A phenylalanine, set in a loop beside a serine, stands out in the site addressed here on the high-potential iron-sulfur protein of Thiococcus pfennigii, a small electron carrier. The binder was an antibody Fv. All structures and effects on binding were computed, not measured, and may be mistaken.

Target sequence: EDLPHVDAATNPIAQSLHYIEDANASERNPVTKTELPGSEQFCHNCSFIQADSGAWRPCTLYPGYTVSEDGWCLSWAHKTA

Starting design: VH: QVQLVQSGAEVKKPGASVKVSCKAFGYTFTSYMIHWVRQAPGQGLEWVGWILPSHDDTRYAQKFQGRVTMTRDTSISTAYMELSRLRSDDTAVYYCARVDLAQGLYFDSWGQGTMVTVSS VL: DIQMTQSPSSVSASVGDRVTIACQASQYINYLLNWYQQRPGKAPQLLIYKASTLASGVPSRFSGSGSGTDFTLTINSLQPEDFATYYCQQGIDLPLTFGGGTKLEIK

In silico complex, binder last:
């Protein structure tokens, strides 16, 4: 299934969660209560990511869309092994 | 301090519709999701769907798709769930519950529940 | 859909006892498992979220553990107010799903 990319500018959940497509290119609001520093937080290591690979992957928080693996949002939660 | 207050019990016949309200107190209504969860008598909990009140964005569990509509009125901090074409197995207590999406998908506050009885 | 299985479905215990309740997910849910307490005739209340974090105001005699698919709720030194039904709920994927519940009764 080719799901559309979430649009950070127009998607209501993305607006509420301050989603960004490239966390390396933008300064984020800090997520401070975790063992990973903010600079290491990405969608690809988030608990809500729904695939192990791909530049754009499904995410539970954005049903019907894909998120950038290098993205980030306020709900970021460390994915543990 | 946070409180969700629901409308009163309803008795309906099969084929009718019911609309349950959930009024929020003690927090900024548009900053949190409202989910709806039901519980048939003597049974467990079943997720019905969500609404994001800030943008009127909704998602429904597949089994309710086409029969449920979730809405809100931000001016009175109230969410609504309407279920149509009622049948006897829709008899349940319907709860509204609050979610801070930024923290995760768990229900940090619940309404007192609304009993909906569907009987022929 | 992710199926959540609780065991036991009921347990009889005395004030002061230690009780454990198990919850198993049909697939990996990381640590995104939540617990609720429901007293008779009342709405559920959040007890534990993200497997092990106590909700505000919850006594320290409650604890949660587990990750992946297997989770446990432990109640140390039961009090009279703890006799209720307990539900687990996975928070990783839609539809959100609950365990069948565990009814804790006074012996």
């Amino acid at each position: 299934e080719d799901l559309p990319h979430v649009d950070a500018a127009t998607n209501p959940i993305a607006q509420s969660l301050h989603y960004i497509e490239d966390a390396n290119a933008s300064e984020r609001n800090p997520v401070t209560k975790t063992e990973l520093p903010g600079s290491e937080q990405f969608c690809h290591n988030c608990s809500f990511i729904q695939a192990d690979s791909g530049a754009w992957r499904p995410c539970t928080l954005y049903p019907g869309y894909t998120v950038s693996e290098d993205g980030w949002c306020l709900s970021w939660a460390h994915k543990t092994a | 301090q946070v409180q969700l207050v629901q409308s009163g019990a309803e008795v309906k016949k099969p084929g009718a519709s019911v609309k349950v309200s959930c009024k929020a107190f003690g927090y900024t209504f548009t900053s949190y999701m409202i989910h709806w969860v039901r519980q048939a008598p003597g049974q467990g909990l079943e997720w019905v769907g969500w609404i994001l009140p800030s943008h009127d964005d909704t998602r429904y569990a597949q089994k309710f798709q086409g029969r449920v509509t979730m809405t809100r009125d931000t001016s009175i901090s109230t969410a609504y769930m309407e279920l149509s074409r009622l049948r006897s197995d829709d008899t349940a207590v319907y709860y509204c519950a609050r979610v801070d999406l930024a923290q995760g998908l768990y229900f940090d506050s619940w309404g007192q529940g609304t009993m909906v009885t569907v009987s022929s | 859909d992710i199926q959540m299985t609780q065991s036991p479905s009921s347990v009889s215990a005395s004030v002061g006892d230690r009780v454990t309740i198990a919850c198993q997910a049909s697939q990996y849910i990381n640590y995104l498992l939540n617990w609720y307490q429901q007293r008779p005739g009342k709405a559920p209340q959040l007890l534990i979220y993200k497997a092990s974090t106590l909700a505000s105001g919850v006594p320290s005699r409650f604890s949660g553990s587990g990750s992946g698919t297997d989770f446990t709720l432990t109640i140390n030194s039961l009090q009279p107010e703890d006799f209720a039904t307990y539900y687990c709920q996975q928070g990783i994927d839609l539809p959100l799903t609950f365990g069948g519940g565990t009814k804790l009764e006074i012996k």

Numbering is sequential along each chain; binder residues are marked VH or VL, and all others belong to the target. In the starting model, CDR-H2 lay against Pro12, Ile13, Gln15 and Pro63, while CDR-H3 reached Leu17, Leu61 and Ser75. CDR-L1 met Ser47, Phe48, His78 and Thr80, and CDR-L3 met Thr60. Each trial was made on, and compared with, the best design so far, called the baseline.

## Trial 1: VL 30 and 92

With aspartate in place of VL Asn30 and leucine in place of VL Ile92, the modelled interface improved. The aspartate, in CDR-L1, kept the hydrogen bonds to Ser47 and Thr80 and also engaged the Thr80 backbone. The leucine, in CDR-L3, retained a main-chain hydrogen bond to Thr60 and newly rested against Phe48. A carboxylate suits hydroxyl and amide donors, and leucine suits an aromatic face, so either could have contributed. Both entered the baseline.

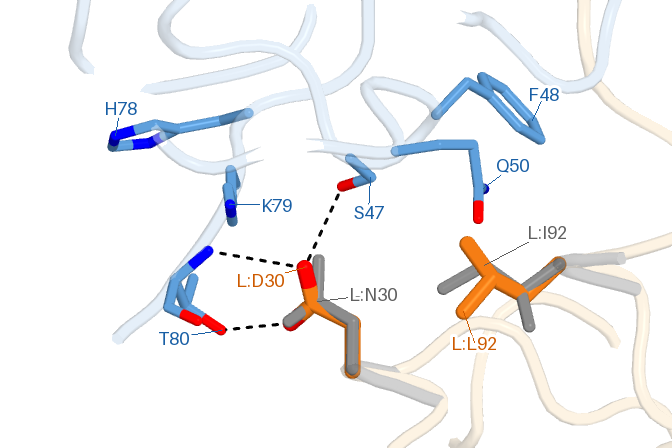
VL Asp30 and VL Leu92 near Ser47, Phe48 and Thr80, with old side chains gray, new ones orange and target residues blue. Here and below, any dashes link polar atoms that lie close in one sampled model; some don't hold up in repeat predictions, and the text doesn't count them.

## Trial 2: VH 55 and 103

Phenylalanine in place of VH His55, with arginine in place of VH Gln103, probably ranked worse and was not kept. In CDR-H2, the phenyl ring lay against Pro12 and Gln15 but could not reproduce histidine's hydrogen bond to Gln15. In CDR-H3, glutamine had grazed Lys33, whereas arginine found no lasting partner, perhaps because the positive charges repelled.

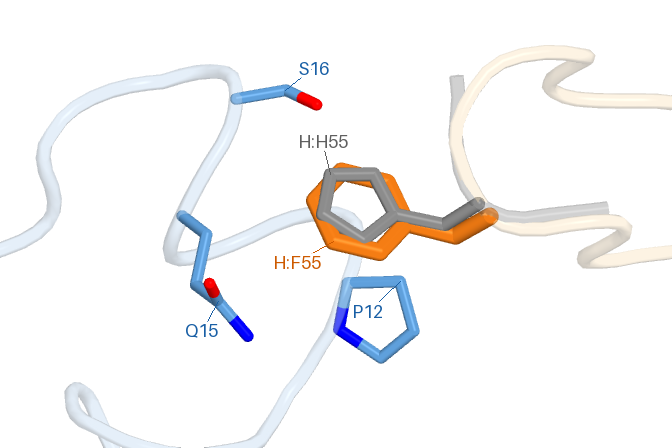
Phenylalanine in place of VH His55, with Pro12, Gln15 and Ser16.

## Trial 3: VH 102 and 105

Leucine in place of VH Ala102 and histidine in place of VH Leu105 gave a far poorer predicted binder. The original CDR-H3 residues had made nonpolar contacts with Leu74 and Leu61, respectively. The variant could not be placed reliably on the target, so crowding by the leucine and a polar mismatch by the histidine remained conjectures.

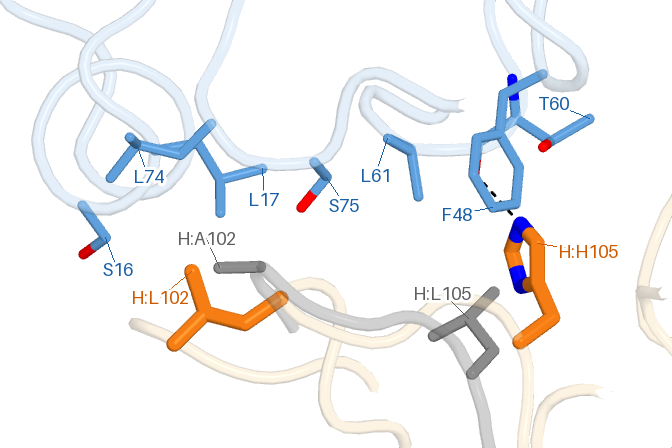
VH Leu102 and VH His105, with Leu17, Leu61 and Leu74.

## Trial 4: VL 28 and 93

Threonine in place of VL Tyr28, together with tyrosine in place of VL Asp93, was predicted to be neutral. The new tyrosine leaned on Gln50, which aspartate had only brushed, but the short threonine lost the hydrogen bond to the Thr80 backbone. VL Asp30 also exchanged the backbone of Thr80 for that of Ala81. Gains and losses may have cancelled, and the baseline stood.

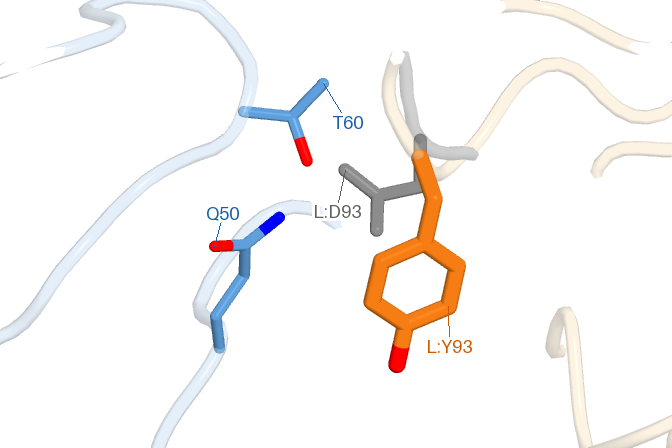
Tyrosine in place of VL Asp93, with Gln50 and Thr60.

## Trial 5: VH 55

On its own, phenylalanine in place of VH His55 ranked about level with the baseline and was not adopted. Contact between the ring and Gln15 again replaced the hydrogen bond, while VL Tyr28 gained bonds to Thr80 and the Ala81 backbone. This pointed to VH Arg103, alone or in combination, as the source of the probable decline in trial 2.

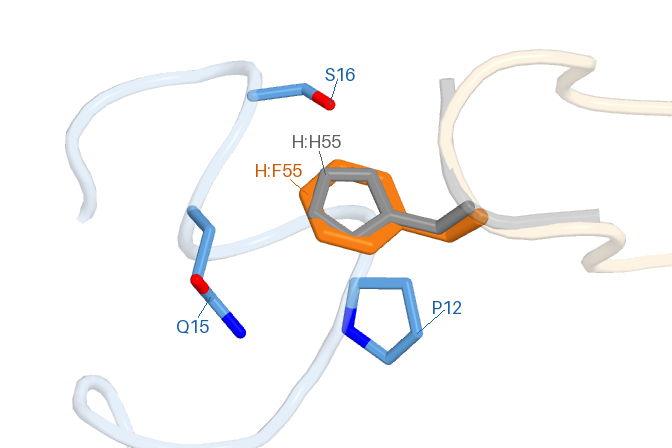
VH Phe55 beside Pro12, Gln15 and Ser16.

## Trial 6: VH 103 and VL 31

With glycine in place of VH Gln103 and phenylalanine in place of VL Tyr31, the modelled interface deteriorated sharply. The phenylalanine still touched Thr80 but lacked the hydroxyl that had bonded to the His78 backbone. Glycine made no stable contact and may have loosened CDR-H3. The CDR-H2 contacts also rearranged, and the decline could not be assigned to either substitution alone.

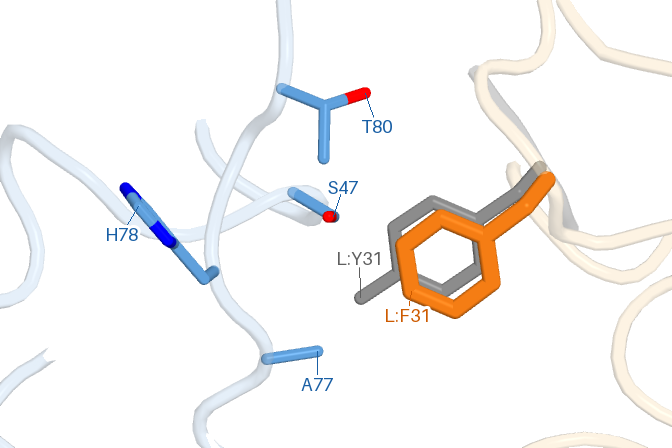
Phenylalanine in place of VL Tyr31, with Ser47, His78 and Thr80.

## Trial 7: VH 59

Predicted affinity was slightly higher with phenylalanine in place of VH Arg59, and the substitution was carried forward. Both side chains lay against Pro63 from CDR-H2. Aromatic rings often pair well with proline, although the contacts showed no change to account for the small gain.

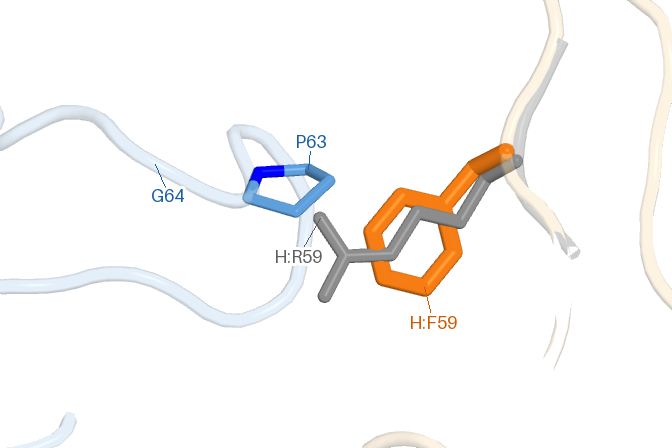
Phenylalanine in place of VH Arg59, with Pro63 and Gly64.

## Trial 8: VL 95

Isoleucine in place of VL Pro95 left the ranking essentially unchanged, and the baseline kept proline. Neither residue held a contact with the target from this CDR-L3 position. Indirect effects appeared to balance: VL Leu94 reached Leu61, for example, while VH Trp50 and VH Phe59 parted from Pro63.

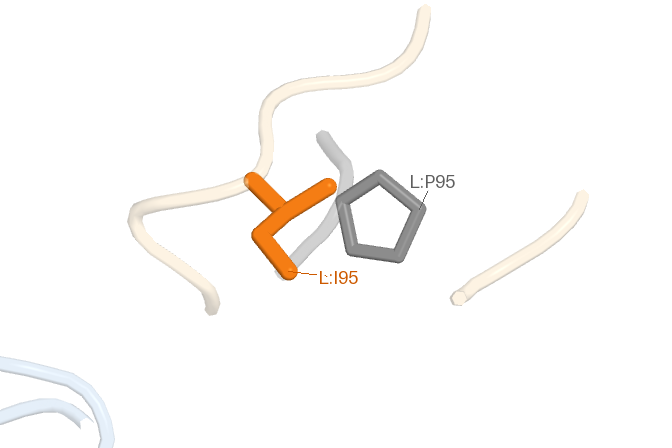
Isoleucine in place of VL Pro95, with no target residue near enough to draw.

## Trial 9: VH 55

Phenylalanine in place of VH His55, now alongside VH Phe59, was predicted to be neutral and was not retained. The ring covered Pro12 and Gln15 as histidine had, without the hydrogen bond to Gln15. That bond therefore seemed dispensable when another ring filled the space.

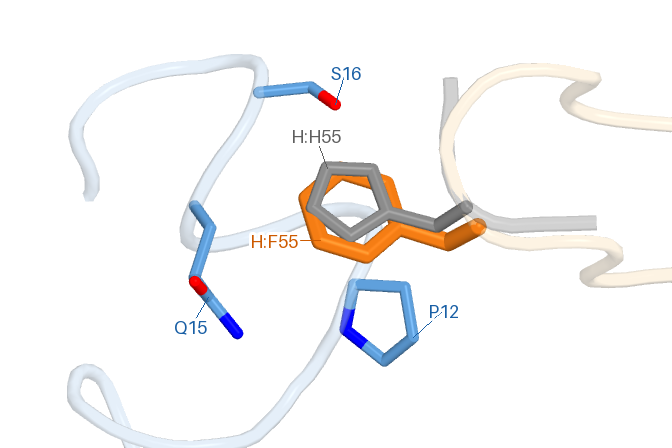
Phenylalanine in place of VH His55, near Pro12, Gln15 and Ser16.

## Trial 10: VL 92

Aspartate in place of VL Leu92 ranked worse. The main chain at this position bonded to Gln50 as well as Thr60, but the side-chain contact with Phe48 disappeared. A short, charged group was presumably a poor replacement for hydrocarbon beside an aromatic ring.

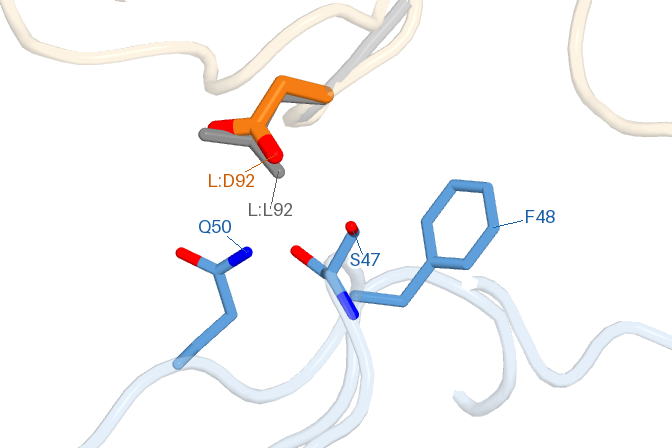
Aspartate in place of VL Leu92, with Ser47, Phe48 and Gln50.

## Trial 11: VL 30 and 92

Asparagine in place of VL Asp30 and lysine in place of VL Leu92 lowered predicted affinity. The asparagine bonded only to the Ser47 backbone, giving up Thr80. The lysine formed new hydrogen bonds with Ile49 and Gln50 but left Phe48. As in trial 10, added polar contacts apparently did not repay what was lost, although the substitutions were not separated.

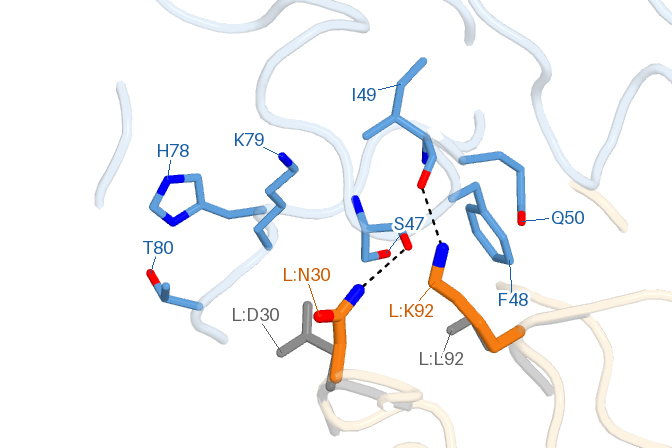
VL Asn30 and VL Lys92, with Ser47, Phe48, Ile49 and Thr80.

## Trial 12: VH 101

Tyrosine in place of VH Leu101 was predicted to be deleterious. It preserved the CDR-H3 contacts with Leu17 and Ser75, reached Ile13 and hydrogen-bonded to Ser16. However, VH His55 lost its bond to Gln15, VH Asp57 left Pro12, and VH Ala102 left Leu74. The larger ring may have gained its contacts by displacing its neighbors.

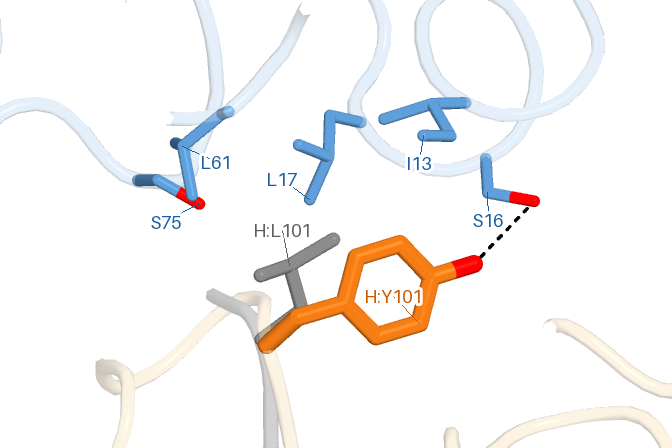
Tyrosine in place of VH Leu101, with Ile13, Ser16 and Leu17.

## Trial 13: VH 59 and VL 95

Arginine in place of VH Phe59, combined with isoleucine in place of VL Pro95, gave a better predicted binder and became the baseline. Arginine kept the Pro63 contact, and isoleucine had no persistent partner. Nearby, VL Leu92 settled against Thr60 and VL Leu94 against Leu61, while VH Trp50 left Pro63 and VH Leu105 left Leu61. This design differed from that of trial 1 only by VL Ile95, which had been neutral alongside VH Phe59. Removing the proline may thus have let CDR-L3 adjust in a way that paid off with VH Arg59 present.

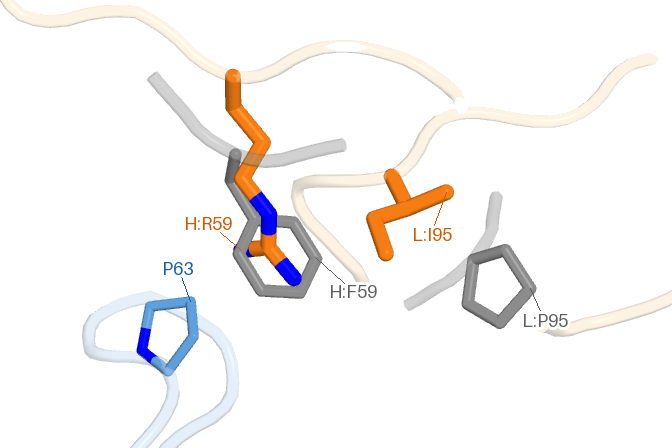
VH Arg59 and VL Ile95, shown with Pro63.

## Trial 14: VH 50

Predicted affinity hardly moved with tyrosine in place of VH Trp50, and tryptophan stayed. The smaller CDR-H2 ring only skimmed Ile13, against which tryptophan had rested. VH Leu105 regained Leu61, possibly offsetting the loss.

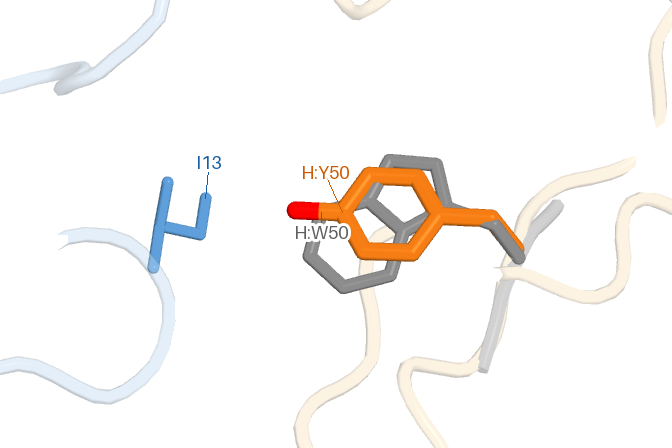
Tyrosine in place of VH Trp50, with Ile13.

## Trial 15: VH 52 and VL 32

A variant with asparagine in place of VH Leu52 and isoleucine in place of VL Leu32 ranked far worse. The VH leucine had covered Pro12 and Ile13, and the VL leucine Ser47 and Phe48. No dependable binding arrangement emerged, so whether added polarity, altered branching or both were responsible was unresolved.

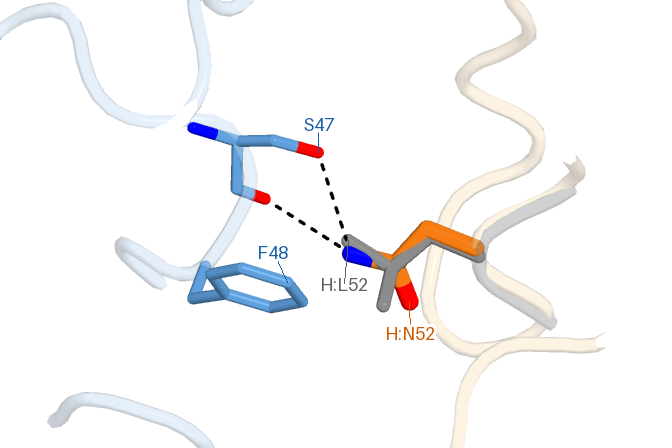
Asparagine in place of VH Leu52, with the old binder overlaid on the new pose and Ser47 and Phe48 drawn.

## Trial 16: VL 92

The modelled interface deteriorated with isoleucine in place of VL Leu92. The isomer still met Phe48 and kept the main-chain bond to Thr60, but no longer nestled against that threonine, and VL Leu94 lost Pro63. Because hydrophobicity was similar, shape was the likely cause, which also suggested that leucine had contributed in trial 1.

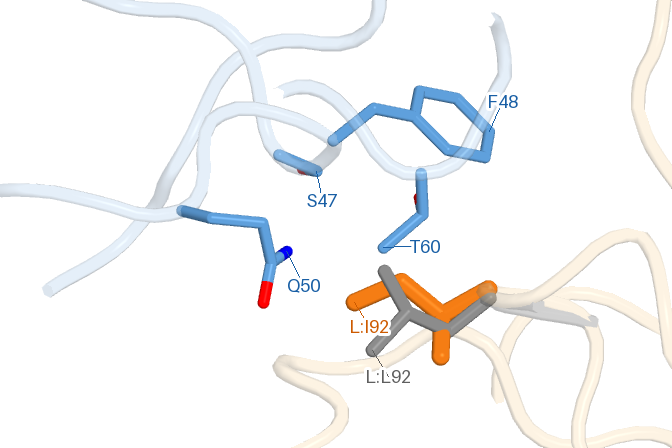
Isoleucine in place of VL Leu92, with Phe48 and Thr60.

## Trial 17: VL 92

Threonine in place of VL Leu92 was predicted to be slightly deleterious. The main-chain bond to Thr60 survived, but the shorter side chain lay against neither Phe48 nor Thr60. VL Asp93 moved onto Thr60, which may explain why the penalty was milder than with isoleucine.

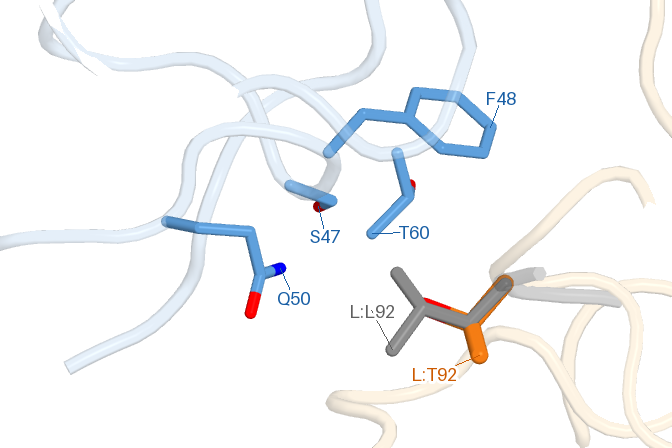
Threonine in place of VL Leu92, with Phe48, Gln50 and Thr60.

## Trial 18: VH 56

Glycine in place of VH Asp56 made no appreciable difference to the ranking and was not kept. Neither residue engaged the target steadily, consistent with a tolerant CDR-H2 position, and a new contact between VH Leu52 and Ser16 brought no evident benefit.

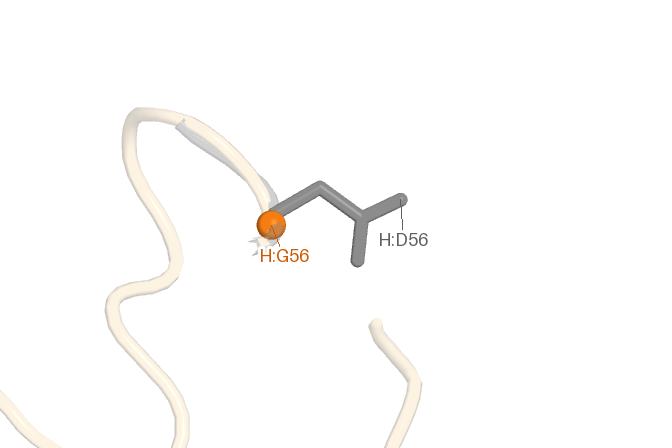
Glycine in place of VH Asp56, with no target residue within drawing range.

## Trial 19: VH 55 and VL 92

Predicted affinity was far lower with phenylalanine in place of VH His55 and proline in place of VL Leu92. The modelled complex was too uncertain for contacts to be read. Since the phenylalanine had been neutral on earlier baselines, proline was the likelier cause. Its constrained backbone could have distorted CDR-L3 where leucine had met Phe48 and Thr60.

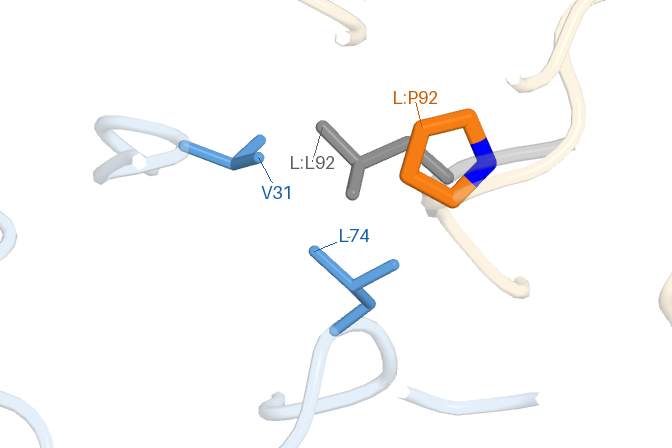
Proline in place of VL Leu92, with the old binder overlaid on the new pose and Val31 and Leu74 drawn.

## The best design and what the predictions favored

The design from trial 13 was the best overall, ranking far better than the start with a confidently modelled interface. It carried VL Asp30, VL Leu92 and VL Ile95, with VH back at its starting sequence.

Final design: VH: QVQLVQSGAEVKKPGASVKVSCKAFGYTFTSYMIHWVRQAPGQGLEWVGWILPSHDDTRYAQKFQGRVTMTRDTSISTAYMELSRLRSDDTAVYYCARVDLAQGLYFDSWGQGTMVTVSS VL: DIQMTQSPSSVSASVGDRVTIACQASQYIDYLLNWYQQRPGKAPQLLIYKASTLASGVPSRFSGSGSGTDFTLTINSLQPEDFATYYCQQGLDLILTFGGGTKLEIK

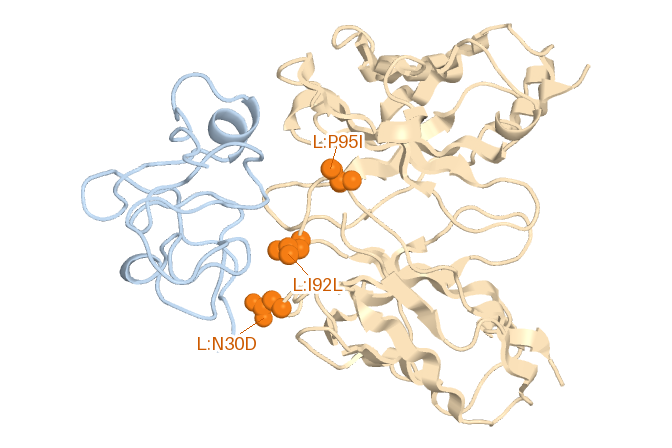
The final complex, with the target pale blue, the binder pale orange and side chains that differ from the start as orange spheres.

The predictions favored nonpolar cover for Phe48, flanked by hydrogen bonds. Leucine was preferred at VL 92, where it met both Phe48 and Thr60, and VL Leu32 shared the aromatic ring. Alongside, the favored designs had aspartate at VL 30 for Ser47 and Thr80, and tyrosine at VL 31 for the His78 backbone, although these were varied only in pairs. VL Ile95 appeared to help indirectly when VH Arg59 was present. Along the target's helix, leucines at VH 52 and VH 101 covered Pro12, Ile13 and Leu17, while VH 50 and VH 55 each tolerated another ring.

The predictions disfavored charged, beta-branched or proline residues at VL 92, and larger or more polar replacements for the nonpolar contact residues of CDR-H3. Extra hydrogen bonds brought no predicted advantage when they came at the expense of the fit around Phe48.